# Mutations in a helical minibinder against a DUF1573 protein

A tryptophan is the bulkiest residue at this site on the DUF1573 domain-containing protein from Bacteroidales, a surface of helices and loops addressed here with a 73-residue minibinder. All structures and effects came from computational prediction, and none was confirmed by experiment.

Target sequence: MLLFNCNEHIYKIYSNQSFEDICSIAYKNEKAFCIVLVDSTQELSRRYCLNLKNKGFVDTSKAIYNIADVNISSNAWYMKWLCPLSLPLTCVFSDTGTLIDLIPGATKETFLYTTEAISDMKITNYHYPNRFKIPKYNAIHLLNQVLKCKMDLNRGMCESAK

Starting binder: SLEEAMEKARKLIEKIKEQRRIKREEYKAIPADSEEKKELRESYKDFFRITKLLIEMLEEKLERVEERLRRLR

Computed backbone of the complex, before any changes:
């Protein structure tokens, strides 16, 4: 009778699914989602992907994770839209597809900051954490602001063309 | 509005330029006498490289937006 537990969480990392499909899954489950942009030609990205696939490496009960290899043509638009400066890059979105954070690297800090971004799904007048005191990460935080600016400009251009 | 987005982009350029100025002063004060200090100095160099690209990206985007607005007149 109880062959399956409908509420039992299974560790699952998606690979190369469309943004729309991942966003739909996240919306249905009321979870943030992470697009982990990688370049499979680079050892750092390959190693991070292997770690992500190890059960329990990230908390998949809190967010939906999709690895997006930029070498696959259906993922190429991430490079154009987000203009990332380095890979791997963890892009954290709300369950409605609003970009919350962009977190570079494949370190313990990457994991920590991703967890923090997932916990803070709401858009607030939120003071950024001190993790951006290191000059390199401070520049990457400015990148997040630049990407938001570019997205706002794109939206404004579309509205003006109507 | 588009005009608000453009003004925000201009303000962000100036913010990044001011942060670069501040970081240059901090960089000048870092001694190069240990491996830890050498790594810190490299992080500043990364900051300058990245932020230069960020300014260029915003300036290029603003120029394209301004050109398109001129064509709509």
């Amino acid at each position: 009778m109880l062959l399956f537990n409908c509420n039992e969480h299974i560790y699952k990392i998606y690979s190369n699914q469309s943004f729309e499909d991942i966003c739909s899954i996240a919306y249905k489950n009321e979870k943030a989602f992470c697009i982990v942009l990688v370049d499979s030609t680079q050892e750092l990205s390959r190693r991070y992907c292997l770690n992500l696939k190890n059960k329990g490496f990230v908390d998949t009960s809190k967010a939906i994770y999709n690895i997006a290899d930029v070498n696959i043509s259906s993922n190429a638009w991430y490079m154009k839209w987000l203009c990332p400066l380095s890979l791997p890059l963890t892009c954290v979105f709300s369950d409605t597809g609003t970009l919350i954070d962009l977190i570079p690297g494949a370190t313990k800090e990457t994991f920590l900051y991703t967890t923090e971004a997932i916990s803070d799904m709401k858009i607030t007048n939120y003071h950024y954490p001190n993790r951006f005191k290191i000059p390199k990460y401070n520049a990457i935080h400015l990148l997040n602001q630049v990407l938001k600016c570019k997205m706002d400009l794109n939206r404004g251009m579309c509205e003006s063309a109507k | 509005s588009l005009e608000e987005a453009m003004e925000k982009a201009r303000k962000l350029i100036e913010k990044i330029k001011e942060q670069r100025r501040i970081k240059r002063e901090e960089y000048k004060a870092i001694p190069a006498d240990s491996e830890e200090k050498k790594e810190l100095r490299e992080s500043y160099k990364d900051f300058f490289r990245i932020t230069k690209l960020l300014i260029e990206m915003l300036e290029e985007k603003l120029e394209r937006v301004e050109e398109r607005l001129r064509r709509l007149r």

Every mutation was in the binder. Each mutant was compared with the parent sequence, meaning the best design up to that point.

## Lys61→Ser + Val65→Met

On the binder's second helix, Lys61 lay against target Leu153 and hydrogen-bonded to Asn154, while Val65 touched target Met157. The mutations weakened predicted binding. Ser61 hydrogen-bonded to target Lys150 and Met65 reached both Leu153 and Met157, which apparently did not make up for the lysine's lost contacts.

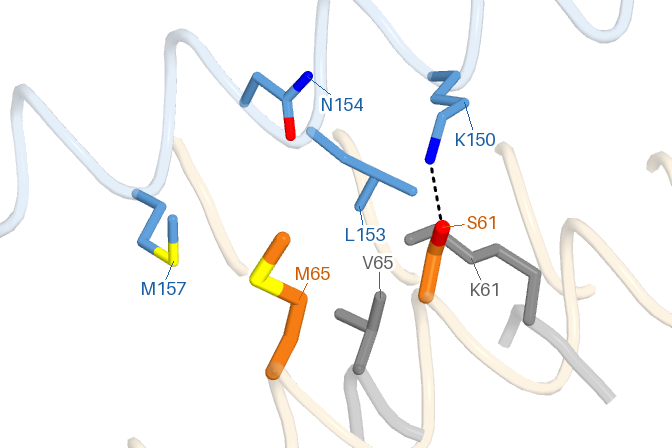
Lys61→Ser + Val65→Met near target Lys150, Leu153, Asn154 and Met157, with old side chains gray, new ones orange and target residues blue. The close-ups each come from a single predicted structure, whose polar contacts are dashed; only those that persist from model to model count as bonds in the text.

## Leu12→Phe + Leu40→Ile

Leu12, on the first helix, rested on target Gln145, Val146 and Cys149; Leu40, on the second, met target Pro135. Applied to the parent sequence, the pair disfavored binding in the model. No reliable pose emerged, though a rigid ring may have fitted poorly in leucine's place.

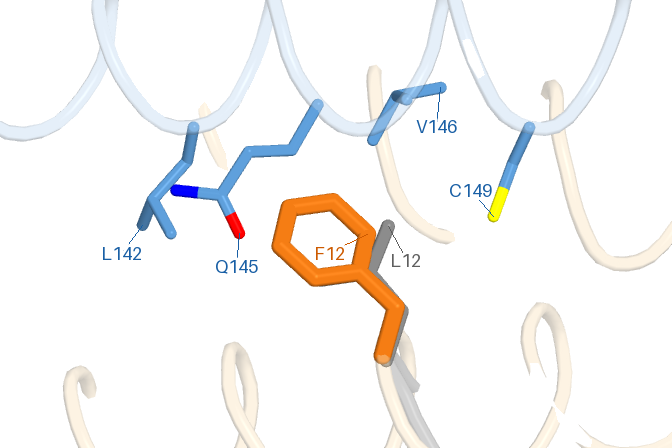
Leu12→Phe laid onto the parent's pose, near target Gln145, Val146 and Cys149.

## Leu2→Gln + Ile50→Asp

Leu2 covered target Gly156 and Met157, and Ile50 touched target Ala139. Predicted binding went down, and the binder's placement became uncertain. Both mutations put polar groups at nonpolar contacts, where shedding water was probably costly.

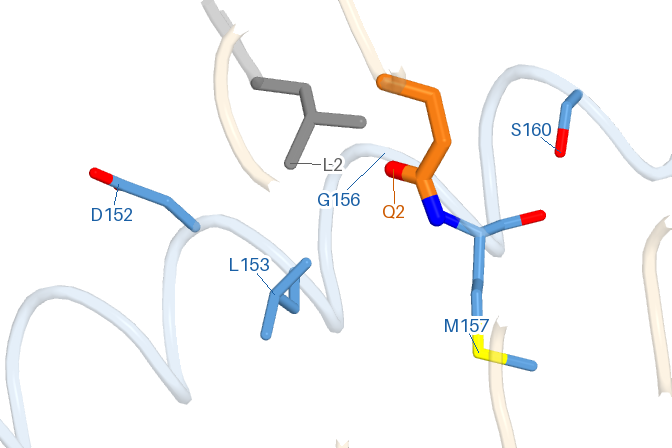
Leu2→Gln near target Leu153, Gly156 and Met157.

## Ile16→Val + Asp46→Gly

Ile16 contacted target Leu142, and Asp46 lay against target Lys136. This mutant fell far below the parent sequence in prediction and had no dependable pose. Valine offered less reach, and glycine may have loosened the second helix.

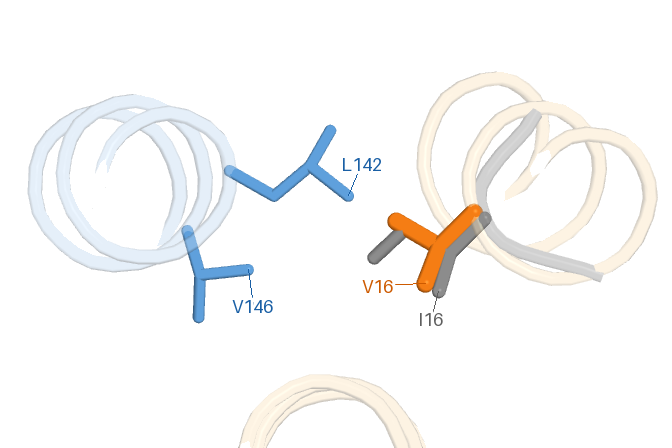
Ile16→Val laid onto the parent's pose, near target Leu142 and Val146.

## Leu2→Thr + Lys61→Glu

Leu2 sat on target Gly156 and Met157, and Lys61 on target Leu153 and Asn154. Swapping both left a weaker predicted binder. Thr2 hydrogen-bonded to target Ser160 and the Gly156 backbone, and Glu61 formed a salt bridge with target Lys150. These polar gains perhaps failed to repay the lost nonpolar packing.

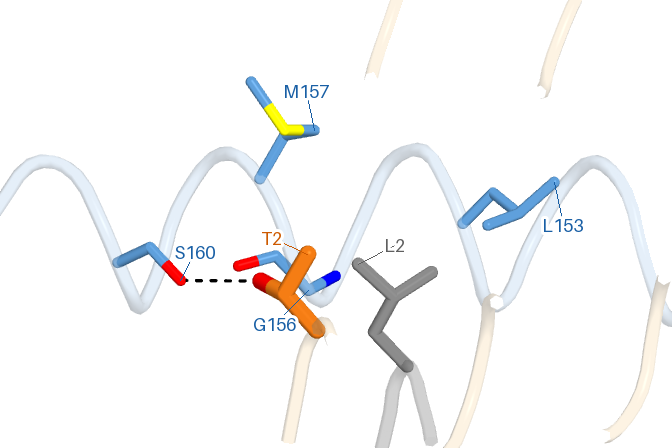
Leu2→Thr near target Gly156, Met157 and Ser160.

## Ile50→Leu + Val65→Phe

Ile50 met target Ala139, and Val65 met target Met157. The mutations weakened modelled binding and left the pose unresolved. Both side chains stayed hydrophobic, so shape may have been the difficulty.

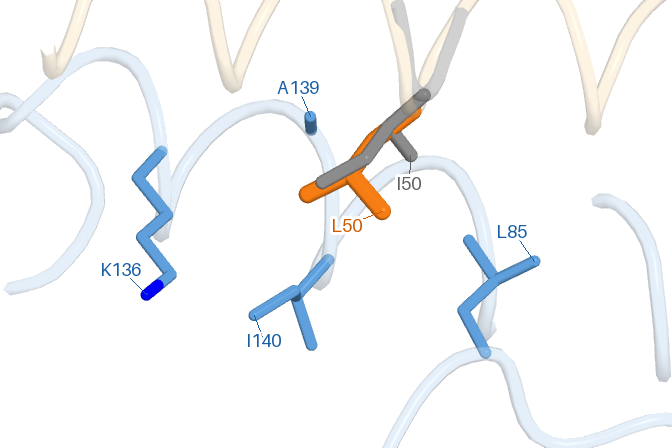
Ile50→Leu laid onto the parent's pose, near target Lys136, Ala139 and Ile140.

## Tyr44→Gln + Phe47→Tyr

Tyr44 leaned on target Pro135, while Phe47 spanned target Pro135, Asn138, Ala139 and Leu142. The pair was predicted to disfavor binding, with no trustworthy pose. Losing one ring or burying a hydroxyl on the other could have been responsible.

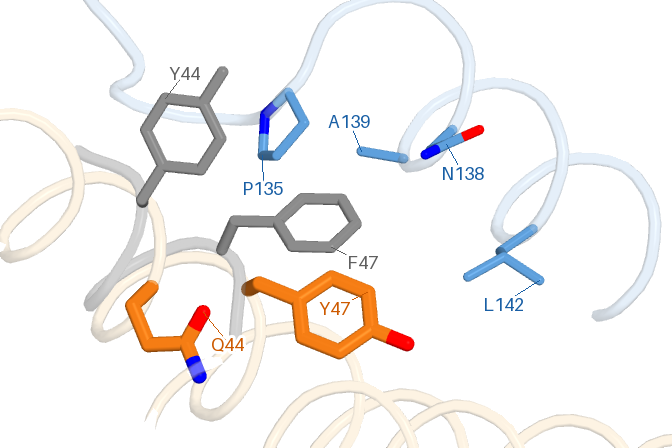
Tyr44→Gln + Phe47→Tyr near target Pro135, Asn138, Ala139 and Leu142.

## Ser43→Ala + Leu54→Arg

Ser43 touched target Pro135 and hydrogen-bonded to the Lys136 backbone. Leu54 nestled among target Leu142, Leu143 and Val146. Computed binding dropped sharply, and no credible pose remained. A charge in that hydrophobic patch was the likelier cause, although alanine also gave up the hydrogen bond.

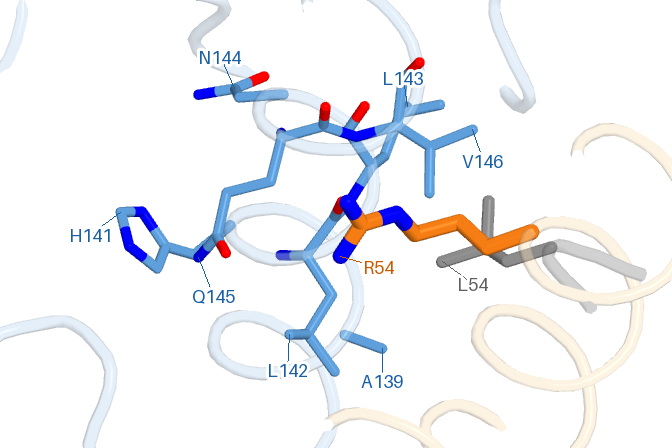
Ser43→Ala's partner mutation, Leu54→Arg, laid onto the parent's pose near target Leu142, Leu143 and Val146.

## Leu12→Trp + Val65→Tyr

Leu12 lay across target Gln145, Val146 and Cys149, and Val65 against target Met157. With both replaced, the binder greatly underperformed the parent sequence in the model and could not be placed reliably. The large rings may have held the helices off the target.

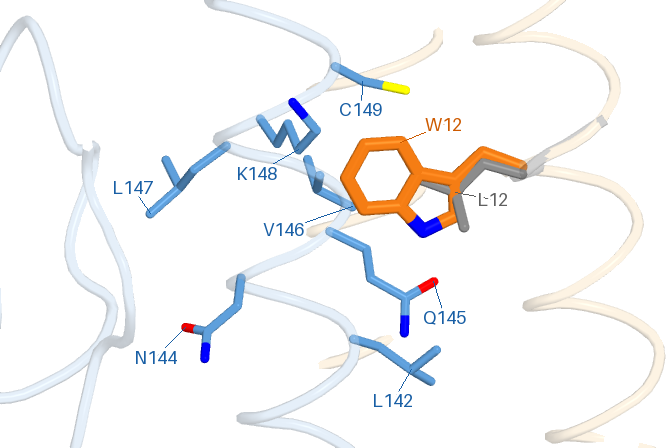
Leu12→Trp laid onto the parent's pose, near target Gln145, Val146 and Cys149.

## Ala5→Phe + Val65→Ala

Ala5, on the first helix, faced target Asp152 and Leu153; Val65 faced target Met157. The swaps left a much weaker predicted binder of uncertain pose. Phenylalanine may have been too rigid for its space, and alanine too short to reach the methionine.

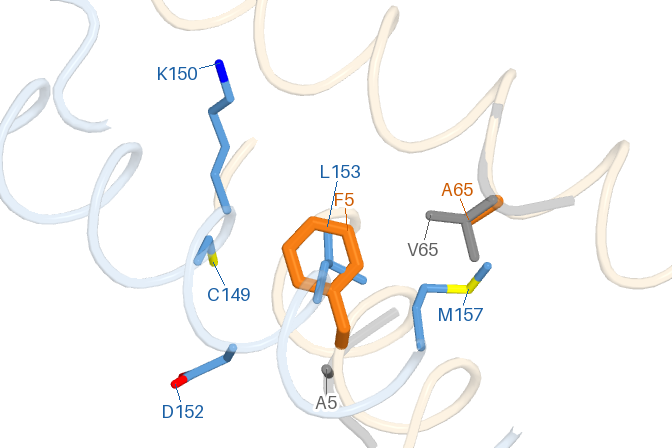
Ala5→Phe + Val65→Ala laid onto the parent's pose, near target Asp152, Leu153 and Met157.

## Met6→Gln + Leu12→Ile

Met6 touched target Leu153, and Leu12 touched target Gln145, Val146 and Cys149. The mutations weakened predicted binding and gave no clear pose. Glutamine's polarity or isoleucine's branching close to the backbone could have disturbed the packing.

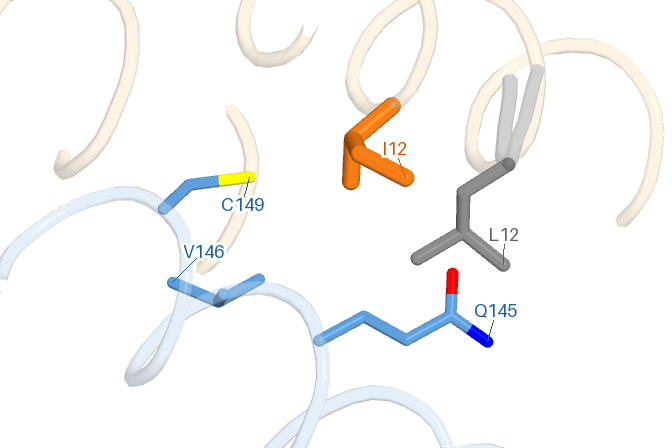
Leu12→Ile near target Gln145, Val146 and Cys149.

## Ala5→Ser + Lys61→Ala

Ala5 contacted target Asp152 and Leu153, and Lys61 target Leu153 and Asn154. Applied to the parent sequence, the pair was roughly neutral for predicted binding and was not kept. Ser5 retained Asp152, while Ala61 only grazed Leu153. The lysine's hydrogen bond therefore seemed dispensable, at least in this combination.

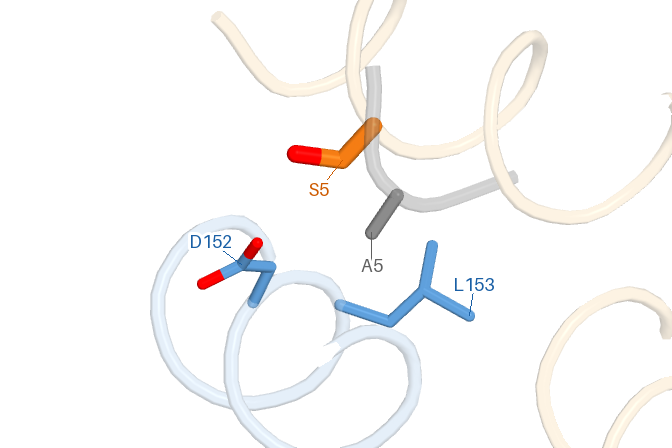
Ala5→Ser near target Asp152 and Leu153.

## Ala5→Lys + Met57→Ser

Ala5 sat by target Asp152 and Leu153, while Met57, on the second helix, only brushed target Val146 and Lys150. Predicted binding went up, and this mutant became the parent sequence. Lys5 lay along target Asp152 and Gly156, Ser57 hydrogen-bonded to Lys150, and binder Ile50 picked up target Cys83. A flexible cation near an aspartate and a hydroxyl near a lysine could each have helped.

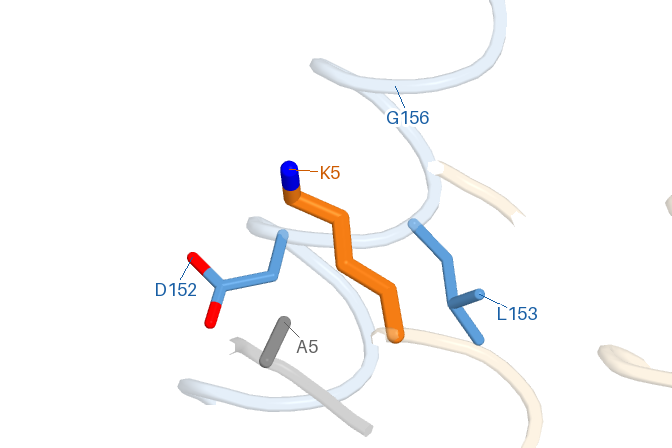
Ala5→Lys near target Asp152, Leu153 and Gly156.

## Leu2→Ile + Leu40→Tyr

Leu2 touched target Gly156 and Met157, while Leu40 by then had no stable target contact. This mutant outperformed the parent sequence in prediction and replaced it. Ile2 kept Gly156, Tyr40 reached target Pro135, and binder Asp46 gained a salt bridge with target Arg131, although binder Arg49 also came near that like charge. Aromatic rings pack well against proline, so tyrosine may have anchored this end.

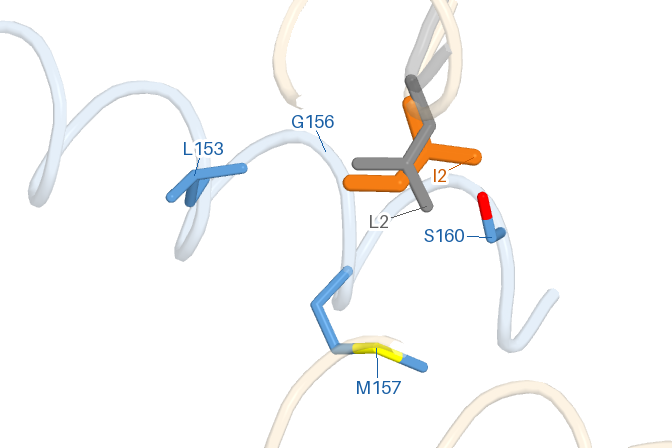
Leu2→Ile near target Leu153, Gly156 and Met157.

## Lys61→Asp + Arg68→Glu

Lys61 contacted target Leu153 and Asn154, and Arg68 lay on target Met157. The swaps gave a stronger predicted binder, which became the parent sequence. Asp61 formed a salt bridge with target Lys150, Glu68 kept Met157, and binder Tyr40 added target Lys133. Acids plausibly suited the lysine-bearing surface, but Glu61 had made the same bridge in a mutant that lost ground, so the bridge alone guaranteed nothing.

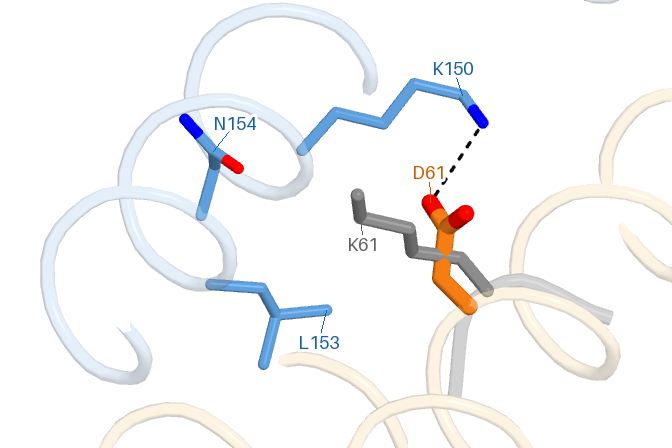
Lys61→Asp near target Lys150, Leu153 and Asn154.

## Gln19→Glu + Arg73→Gln

Gln19, on the first helix, skimmed target Tyr137, and the terminal Arg73 had no lasting target contact. The mutations greatly weakened predicted binding. Neither new residue engaged the target, while binder Tyr40 lost target Lys133 and binder Asp46 lost its bridge to Arg131. Contacts at the mutated positions did not explain so large an effect.

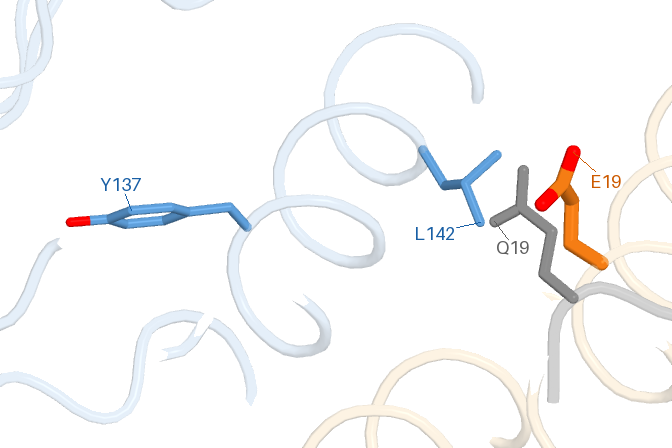
Gln19→Glu near target Tyr137 and Leu142.

## Tyr40→Leu + Val65→Ile

Tyr40 covered target Lys133 and Pro135, and Val65 touched target Met157. Applied to the parent sequence, the pair strongly disfavored modelled binding. Leu40 hardly reached Pro135, Ile65 added target Leu153, and the bridge from binder Asp46 to target Arg131 disappeared. Losing the ring may have released the target's loop, though isoleucine could share the blame.

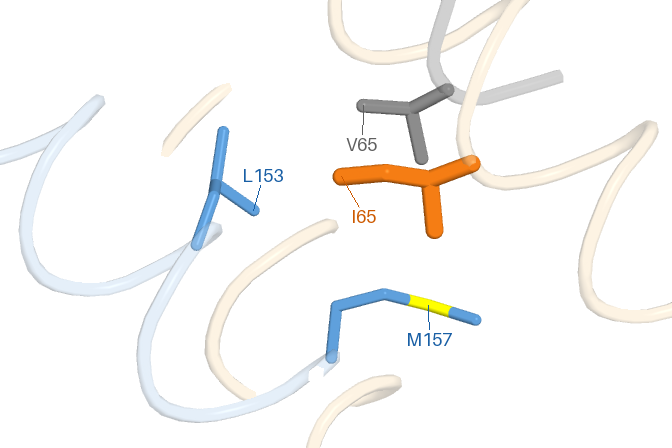
Val65→Ile near target Leu153 and Met157.

## Ala32→Glu + Val65→Ile

Ala32, in the binder's connecting loop, made no steady target contact; Val65 rested on target Met157. Predicted binding fell steeply. Glu32 stayed clear of the target and Ile65 again added Leu153, but the pose shifted and binder Tyr40 lost target Lys133 and Pro135. Its presence in both steep losses cast suspicion on Ile65, although it was never tested alone.

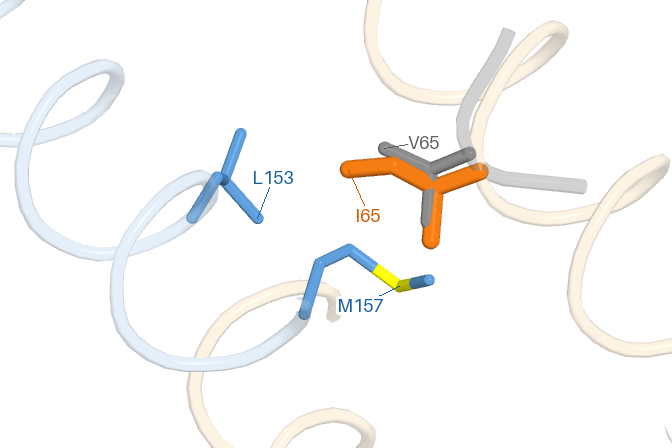
Val65→Ile beside target Leu153 and Met157.

## Leu12→Ala + Leu54→Gln

Leu12 lay on target Gln145, Val146 and Cys149, and Leu54 on target Trp81, Leu142, Leu143 and Val146. The mutant underperformed the parent sequence in prediction. Ala12 kept only Gln145. Gln54 hydrogen-bonded to the Trp81 backbone and still touched Val146 but lost the target leucines, probably a poor trade for hydrophobic burial.

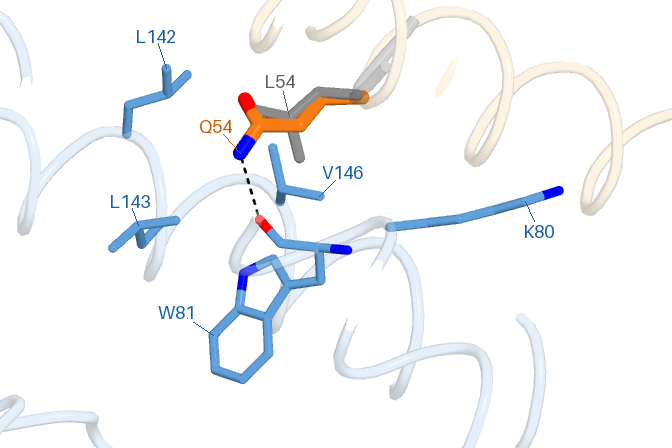
Leu54→Gln near target Trp81, Leu142, Leu143 and Val146.

## The final design

The best design carried Leu2→Ile + Ala5→Lys + Leu40→Tyr + Met57→Ser + Lys61→Asp + Arg68→Glu. Its predicted binding far exceeded that of the starting binder, and its interface was modelled with confidence.

Final binder: SIEEKMEKARKLIEKIKEQRRIKREEYKAIPADSEEKKEYRESYKDFFRITKLLIESLEEDLERVEEELRRLR

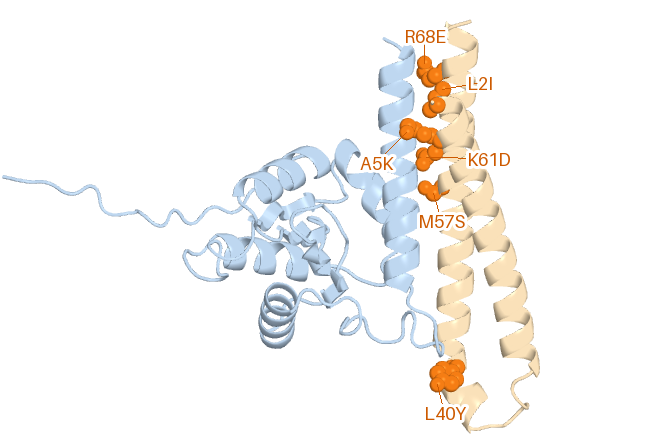
The final complex, with the target pale blue, the binder pale orange and side chains that differ from the start as orange spheres.

## What the target wants

The predictions favored a closely fitted hydrophobic center: binder Leu54 against target Trp81, Leu142, Leu143 and Val146, Leu12 against Val146 and Cys149, and Ile16 against Leu142. At one end, they favored binder Ile2 on target Gly156, Met6 on Leu153 and Val65 on Met157. At the other, they favored aromatics along the target's loop, with binder Tyr40 on Lys133 and Pro135 and Tyr44 and Phe47 on Ile134, beside Ile50 on Cys83 and Phe132.

Around the rim, they favored complementary polar groups: binder Lys5 near target Asp152, Ser57 and Asp61 at Lys150, Asp46 at Arg131 and Glu60 at Lys80.

Because mutations came in pairs, individual preferences remained inferences. Every mutant that altered Leu12, Leu54 or Val65 fared worse in prediction. The models argued against those changes, against polar residues at position 2, against glycine within the second helix, and against trading nonpolar packing for a hydrogen bond.